# Antibody substitutions against a pyruvate kinase C-terminal domain

The antibody Fv covered a mixed surface of helices and loops on its target, a pyruvate kinase C-terminal domain-containing protein from the Asgard group. The heavy chain lay mainly against helices bearing charged and hydrophobic side chains, while the light chain reached into neighbouring loops and the helices beside them. All structures and effects described here came from computation, not experiment.

Target sequence: MSDVVETIVYFQKPGKENTEKTLKLAYEYAEEYNIPKIVIASTKGYTAAKALDIFTDLSKLIIVTHSTGFRKPGFQEMDQELLELLKKKEIDVLTTTHAFAGIDRAVRKKHGTWLFAELVAEVYRTFGQGTKVCAEIVVMAADAGLIPINQDVLAVAGTGRGADTIWQIAPANSHRFLELKLKKCLCKPL

Starting Fv: VH: QVQLQQSGAELVRPGTSVKMSCKAAGYDFKFAEMGWIKQRPGHGLEWIGDIMARFSLRNYNEKFKVKATLTADTSSVTAYMQLSSLTSEDSAIYYCTRDGNYPSDYWGQGTLVTVSA VL: DIVMTQSPSSLAMSVGQKVTLSCKSSQSLRDFWSGGNYLAWYQQKPGQSPKMLVYFASRRDSGVPDRFIGSGSGTDFTLTISSVQAEDLADYFCQQDASSTETFGAGTKLELK

A model of the two together, with the target as the first chain:
Amino acid sequence: MSDVVETIVYFQKPGKENTEKTLKLAYEYAEEYNIPKIVIASTKGYTAAKALDIFTDLSKLIIVTHSTGFRKPGFQEMDQELLELLKKKEIDVLTTTHAFAGIDRAVRKKHGTWLFAELVAEVYRTFGQGTKVCAEIVVMAADAGLIPINQDVLAVAGTGRGADTIWQIAPANSHRFLELKLKKCLCKPL
Amino acid sequence: QVQLQQSGAELVRPGTSVKMSCKAAGYDFKFAEMGWIKQRPGHGLEWIGDIMARFSLRNYNEKFKVKATLTADTSSVTAYMQLSSLTSEDSAIYYCTRDGNYPSDYWGQGTLVTVSA
Amino acid sequence: DIVMTQSPSSLAMSVGQKVTLSCKSSQSLRDFWSGGNYLAWYQQKPGQSPKMLVYFASRRDSGVPDRFIGSGSGTDFTLTISSVQAEDLADYFCQQDASSTETFGAGTKLELK
């Protein structure tokens, strides 16, 4: 078995400007390597809307939003017309508690206490903000039963707005979090 | 080269409507949100809302949700804003903006609206 | 809505001096999910449209001179002009995109002596 040699795209600037190139790279890679699912973070809908135009096989697409109430109690930031469009196209959309920032954030906000899930998030952030989100949304999707545990998936996320980061990840449910493997980085900001 | 060319100044009467345009060039008009911003002398800048032409995804400042209607036409590469039930408070310069990595990273030249009895 | 408070309201400086403009928000502009501070700085010269200088608190927009330095996090932000030039005569506005409604500060007018 020979070593695997791969090219990583490093963006000079993080953010929304990288979204089209990131999504094209994710889709082309998933087609070439028969990756069954691409899990994409999208808050207001820009990345999701862009993916609808770029992906020809929409069955691979899973969209993860902010939890309802992330910005304002009871408020969902994702555009409602886009959510209805995604539903009509039978695309899985996951809206649930964030894996690294649910109750831990509430306790930290009240008491100033450093909590375990937030420490996990900080470690991932040393590889970039998009890397933290990629790990997070895969665990969320796995716990929701939306991805197979026995196959690698791609995770797509970004810094601020849009997408700039792709990881090939061996998934794990949250109760088996230490089995999660961030295997290949396809792109990220420097 | 990004270009945003706005329609000319409008002199209008209270109670009427006005529709202004913003013609775009040099970027991905379909997906880049087009924002609209009001500027009155002494009152600073107020964000009205934005629109993504692909799928007509709109976000409005609640203050302007009844006052302003945002539309876009991908075939003419032009965004529009209609202001209804005009009052003297609507006299302002109105800018269209392109959203890049951050909102409003490029601005049109502005459309002056003067509401006069 | 998030209230953006700028200070000073106006400032007169000589060419070559260092200028620091302050912007404070009523709520944190940091998004731990996406990792950014959702604050931008805009320059508006007399008779012209605003132009973005800095976004995500510290990133200069393309073509913006190195003398414009954005910094800060959470609720407290600054724009520093390390060596003011004659062409920097303008109004400067901060803006937030951390909530569903964007809001702007009232501005700081920079005048040259």

Numbering runs sequentially along each chain and follows no antibody scheme. Binder residues are labelled heavy-chain or light-chain, and the starting Fv served as the first running best.

## Heavy-chain S56G/light-chain S62L

The predicted verdict on heavy-chain S56G/light-chain S62L was strongly destabilizing for binding. Heavy-chain S56 in CDR-H2 had only grazed target E81, and light-chain S62 in CDR-L2 had only grazed target K13. The mutant could not be placed reliably on the target. Such faint contacts did not explain the loss, and neither substitution could be blamed individually.

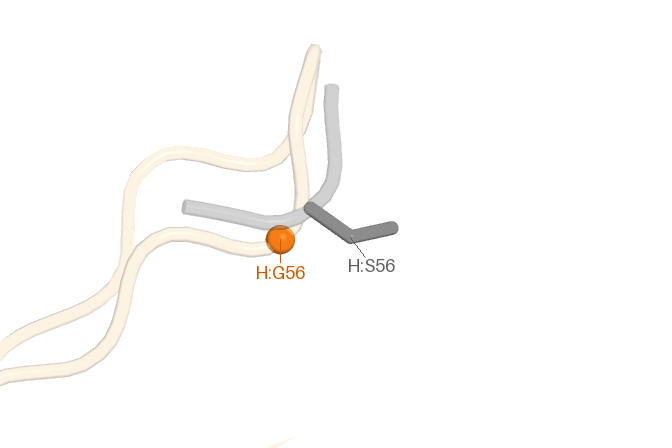
Heavy-chain S56G, with the old side chain gray and the new orange; target residues, blue in the close-ups, were too distant to draw here. These views use one predicted model apiece and draw its polar contacts as dashes; the description keeps to bonds found in a majority of the models.

## Light-chain G35I

Upon light-chain G35I, the complex was predicted to form far less readily. This CDR-L1 glycine had made minimal contact with target Q129, and the mutant gave no dependable binding geometry. A branched side chain may have crowded the loop or ruled out a backbone conformation that glycine allowed.

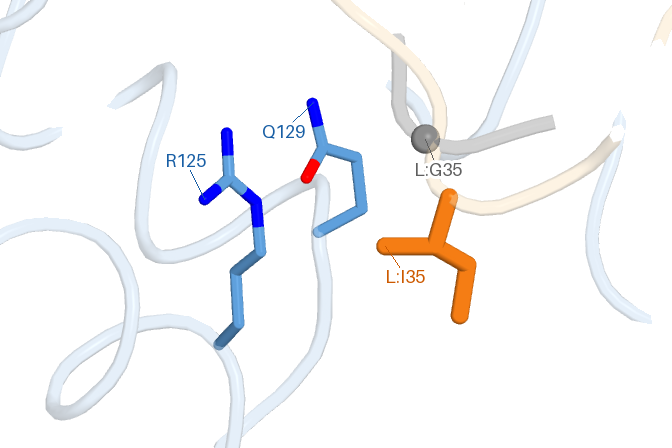
Light-chain G35I beside target R125 and Q129.

## Light-chain R59K

The light-chain R59K mutant was expected to associate much less readily than the running best. The CDR-L2 arginine had rested against target P14, whereas with lysine the placement of the Fv became uncertain. Lysine kept the charge, so the broad, flat guanidinium group may have mattered, although that small contact hardly accounted for so large an effect.

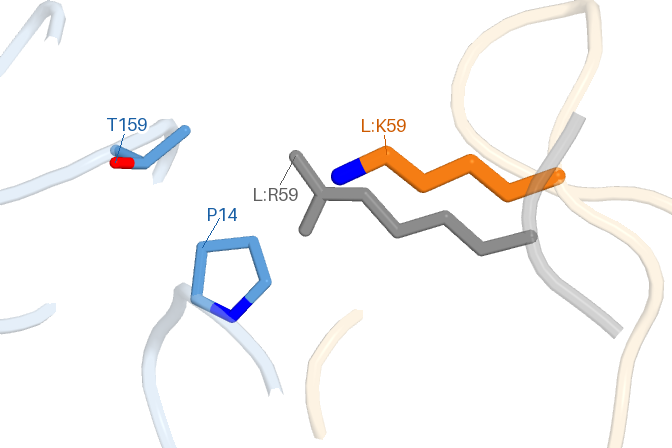
Light-chain R59K near target P14 and T159.

## Heavy-chain N101Q

Heavy-chain N101Q came out as destabilizing for modelled binding. From CDR-H3, the asparagine had hydrogen-bonded to the backbone of target K16 and E17 and to the E17 side chain, against which it also packed. No trustworthy complex emerged with glutamine. Its extra methylene probably carried the amide past partners whose backbone positions left little room for adjustment.

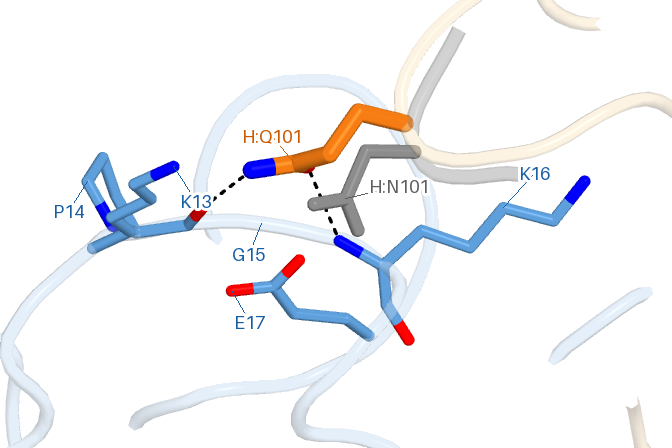
Heavy-chain N101Q alongside target K13 through E17.

## Light-chain Y38L

With light-chain Y38L, the modelled complex formed about as readily as before. The CDR-L1 tyrosine had packed against target G160 and R161, hydrogen-bonding to the backbone of the first and the side chain of the second. Leucine merely brushed target R71.

Elsewhere, light-chain F32 picked up packing on target F70 and A101, and light-chain W33 on target V64, while heavy-chain K30 lost its salt bridge to target D53 and light-chain D31 left target F70. The new packing may have offset the losses. The starting Fv remained the running best.

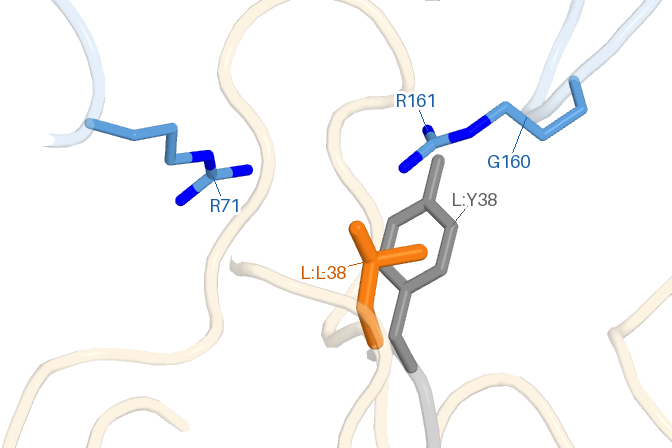
Light-chain Y38L with target R71, G160 and R161.

## Heavy-chain S56F/light-chain S34K

The heavy-chain S56F/light-chain S34K mutant was predicted to associate far less readily than the running best. Light-chain S34 in CDR-L1 had sat against target G160, joined by a backbone-to-backbone hydrogen bond, while heavy-chain S56 had scarcely reached target E81. The mutant found no convincing orientation. Lysine may have been too long for that close approach and poorly suited to nearby target R71 and R161, but the phenylalanine could also have been responsible.

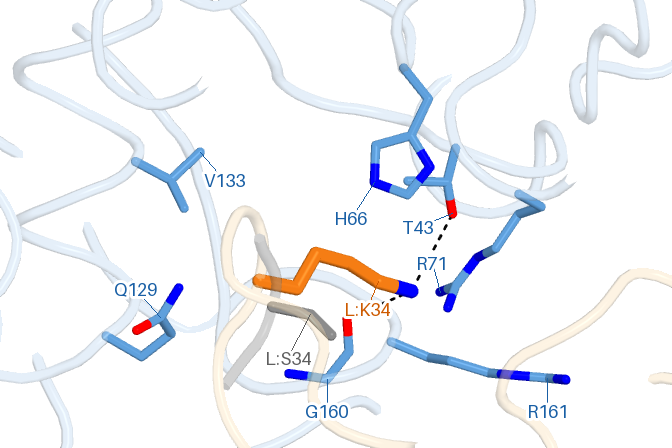
Light-chain S34K among target T43, H66, R71, Q129, V133, G160 and R161.

## Heavy-chain L57Y/light-chain S34H

For heavy-chain L57Y/light-chain S34H, the computed effect on binding was strongly destabilizing. Heavy-chain L57 in CDR-H2 had packed on target D79 and L82, and light-chain S34 on target G160. With rings at both positions, the binding mode was unresolved. Crowding beside target G160 would fit both this mutant and the lysine one, though each carried a second substitution.

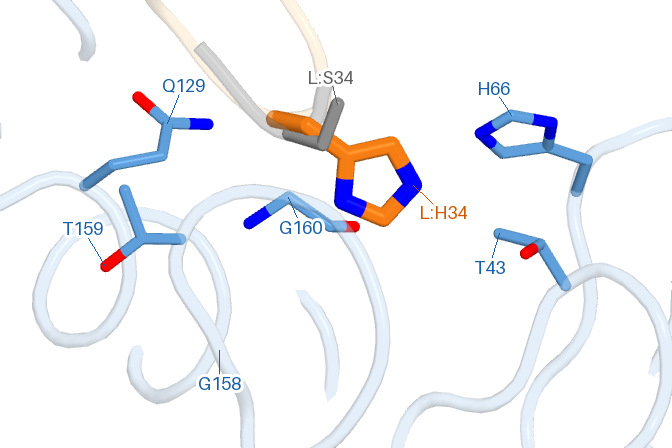
Light-chain S34H near target T43, H66, Q129 and G158 through G160.

## Heavy-chain R54E/G100N

Upon heavy-chain R54E/G100N, the complex was expected to form much less readily. Heavy-chain R54 in CDR-H2 had made a salt bridge with target D53, and heavy-chain G100 in CDR-H3 had lightly touched target K16. The mutant could not be positioned with confidence. Turning an attractive charge pair into a repulsive one was a plausible cause, but replacing the glycine may also have disturbed its loop.

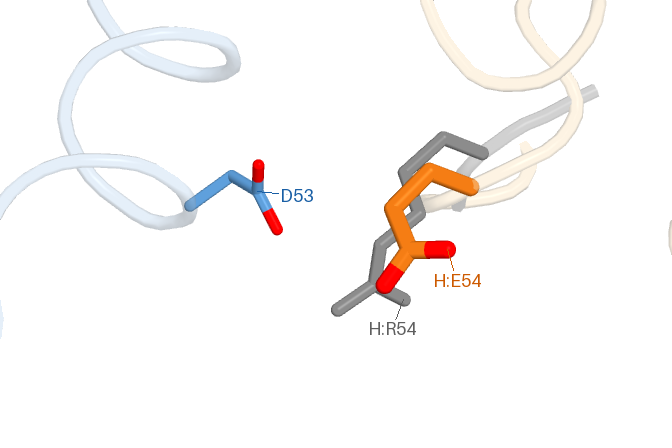
Heavy-chain R54E opposite target D53.

## Light-chain F32D

The light-chain F32D mutant was predicted to associate more readily and became the running best. The CDR-L1 phenylalanine had engaged target R125 and Q129 only through backbone hydrogen bonds. Aspartate kept those, added another to target K132 and formed a salt bridge with target R108. A carboxylate apparently suited this basic patch, despite lying near target E118.

Around target R161, heavy-chain P103 gained packing, while light-chain Y38 lost its packing and light-chain D97 a backbone hydrogen bond.

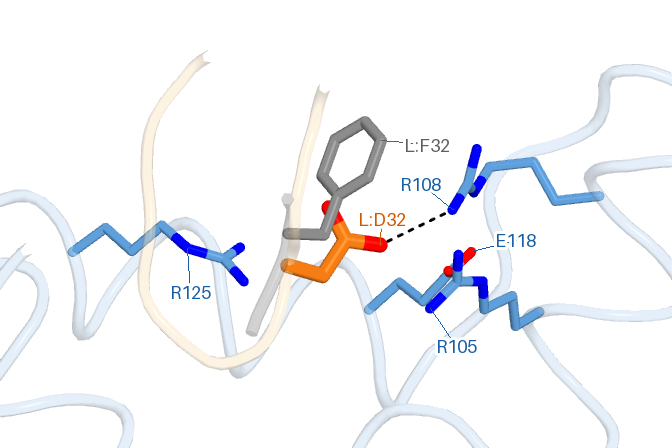
Light-chain F32D with target R105, R108, E118 and R125.

## Light-chain S34G/A98V

Light-chain S34G/A98V was computed to be stabilizing for binding and was carried forward on top of F32D. Glycine gave up the serine's packing on target G160 but preserved the backbone hydrogen bond. In CDR-L3, valine packed against target R71, where alanine had made a backbone hydrogen bond.

Light-chain D32 also changed partners, trading its salt bridge to target R108 and its backbone bond to target R125 for salt bridges with target R125 and K132. It took over packing on target F70 from light-chain D31. Glycine may have let the loop settle differently, but its contribution could not be separated from the valine's.

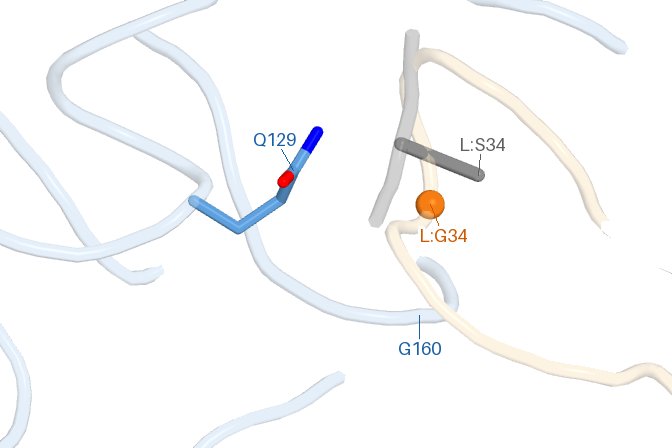
Light-chain S34G beside target Q129 and G160.

## Light-chain D31E/V98I

After light-chain D31E/V98I, the complex was predicted to form about as readily, so the running best stood. Light-chain D31 had formed a salt bridge with target R71 while sitting close to acidic target E77. Glutamate exchanged both for a hydrogen bond to target H66. Isoleucine packed on target R71 as valine had, and light-chain R30 lost its backbone hydrogen bond to that arginine. The gains and losses seemed to cancel.

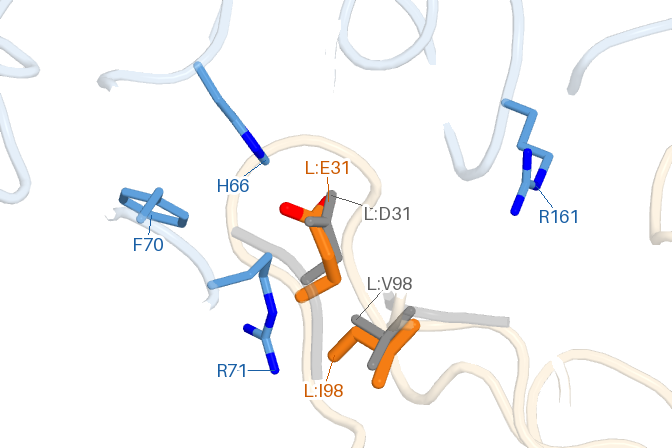
Light-chain D31E/V98I with target H66, F70, R71 and R161.

## Heavy-chain F55Q

The heavy-chain F55Q mutant was expected to associate far less readily than the running best. The CDR-H2 phenylalanine had covered target A49, L52 and L85, a hydrophobic patch between helices. No reliable arrangement was found with glutamine, whose polar amide was probably a poor replacement for a ring on that surface.

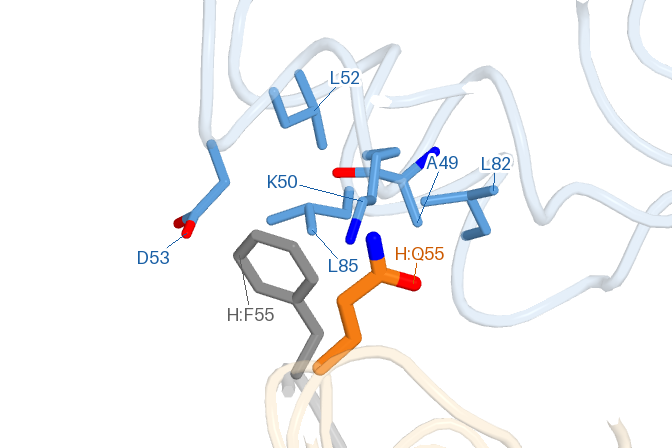
Heavy-chain F55Q, laid onto the earlier design's pose, with target A49, K50, L52, D53, L82 and L85.

## Heavy-chain L57H/light-chain R59I

The predicted effect of heavy-chain L57H/light-chain R59I was strongly destabilizing. In the running best, heavy-chain L57 had packed on target E81 and L82. Histidine instead packed against and hydrogen-bonded to target D79. Light-chain I59 packed on target P14, which the arginine by then only skimmed.

Light-chain R30 gained a salt bridge to target E122, and light-chain D32 gained backbone hydrogen bonds. However, heavy-chain K30 and E33 lost their salt bridges to target D53 and K16, respectively, and heavy-chain M52 came off target Y46. Those losses probably outweighed the gains, whichever substitution caused them.

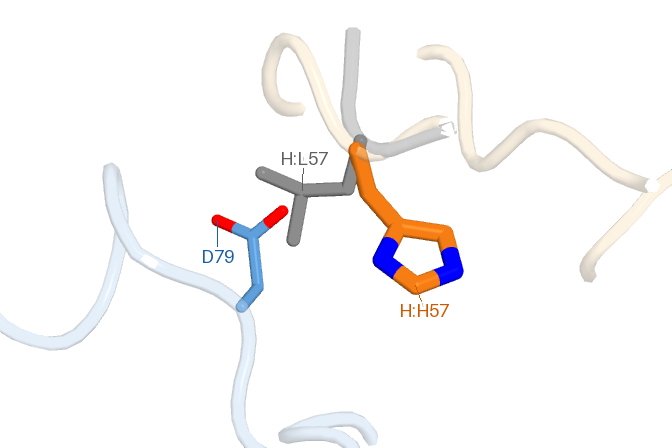
Heavy-chain L57H beside target D79, with the old binder laid onto the new pose.

## Heavy-chain L57I/light-chain D32S

Upon heavy-chain L57I/light-chain D32S, the modelled complex formed less readily. Isoleucine kept the packing on target L82 and swapped target E81 for D79. Serine packed on target H66 and F70 and hydrogen-bonded to target R71, but gave up the aspartate's salt bridges to target R125 and K132.

Light-chain W33 gained hydrogen bonds to target H66, R125 and K132 while losing its contacts with target V64 and E136. The missing negative charge was a likely cause, consistent with F32D, although the isoleucine was not tested alone.

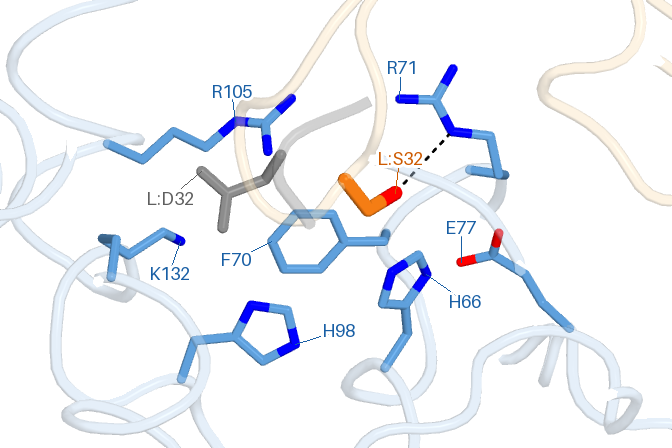
Light-chain D32S among target H66, F70, R71, E77, H98, R105 and K132.

## Heavy-chain F55S/light-chain Y38T

The heavy-chain F55S/light-chain Y38T mutant was predicted to associate much less readily than the running best. It lacked the rings that had covered target A49, L52 and L85 on one side and target G160 and R161 on the other, and its placement was uncertain. Since F55Q alone had been very costly and Y38L roughly neutral, serine was the likelier cause, though threonine may have contributed.

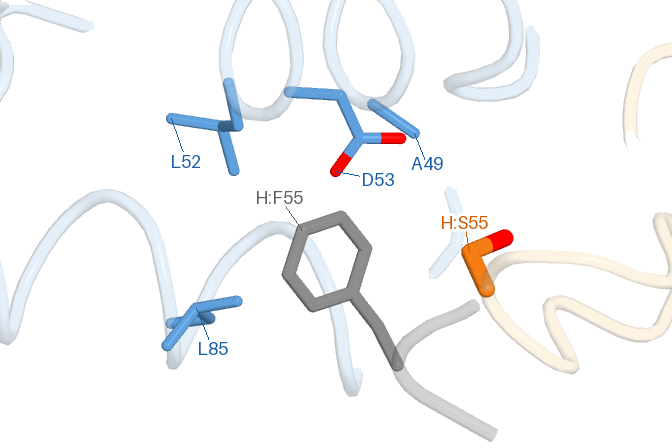
Heavy-chain F55S facing target A49, L52, D53 and L85.

## The final design and what this target wants

The overall best carried light-chain F32D/S34G/A98V with an unchanged heavy chain. Its predicted binding was far better than that of the starting Fv, with moderate confidence in the modelled interface.

Final Fv: VH: QVQLQQSGAELVRPGTSVKMSCKAAGYDFKFAEMGWIKQRPGHGLEWIGDIMARFSLRNYNEKFKVKATLTADTSSVTAYMQLSSLTSEDSAIYYCTRDGNYPSDYWGQGTLVTVSA VL: DIVMTQSPSSLAMSVGQKVTLSCKSSQSLRDDWGGGNYLAWYQQKPGQSPKMLVYFASRRDSGVPDRFIGSGSGTDFTLTISSVQAEDLADYFCQQDVSSTETFGAGTKLELK

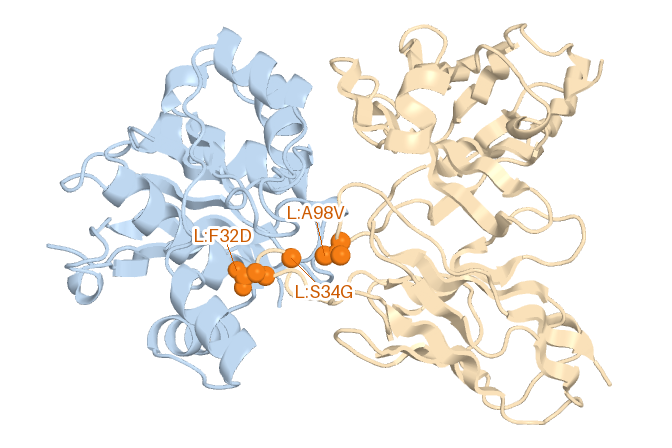
The whole final complex, with the target pale blue, the binder pale orange and side chains that differ from the start as orange spheres.

On the light-chain side, the predictions favored aspartate at position 32, facing target R125 and K132, and glycine at 35. They also favored glycine at 34, against the target G160 backbone, together with valine at 98 on target R71. Light-chain W33 filled a largely hydrophobic pocket including target V64, V133, I137 and M140, and light-chain D97 paired with target K44 and R161, but neither was varied. Light-chain positions 31, 38 and 98 tolerated some change.

On the heavy-chain side, the predictions favored hydrophobic F55 over target A49, L52 and L85, and the short amide of N101 at target K16 and E17. With evidence only from paired substitutions, they also supported keeping the positive charge of R54 opposite target D53 and leucine at 57 against target L82.

The predictions argued against polar replacements for heavy-chain F55, a longer amide at heavy-chain 101, bulk at light-chain 35 and probably 34, and even the conservative-looking light-chain R59K.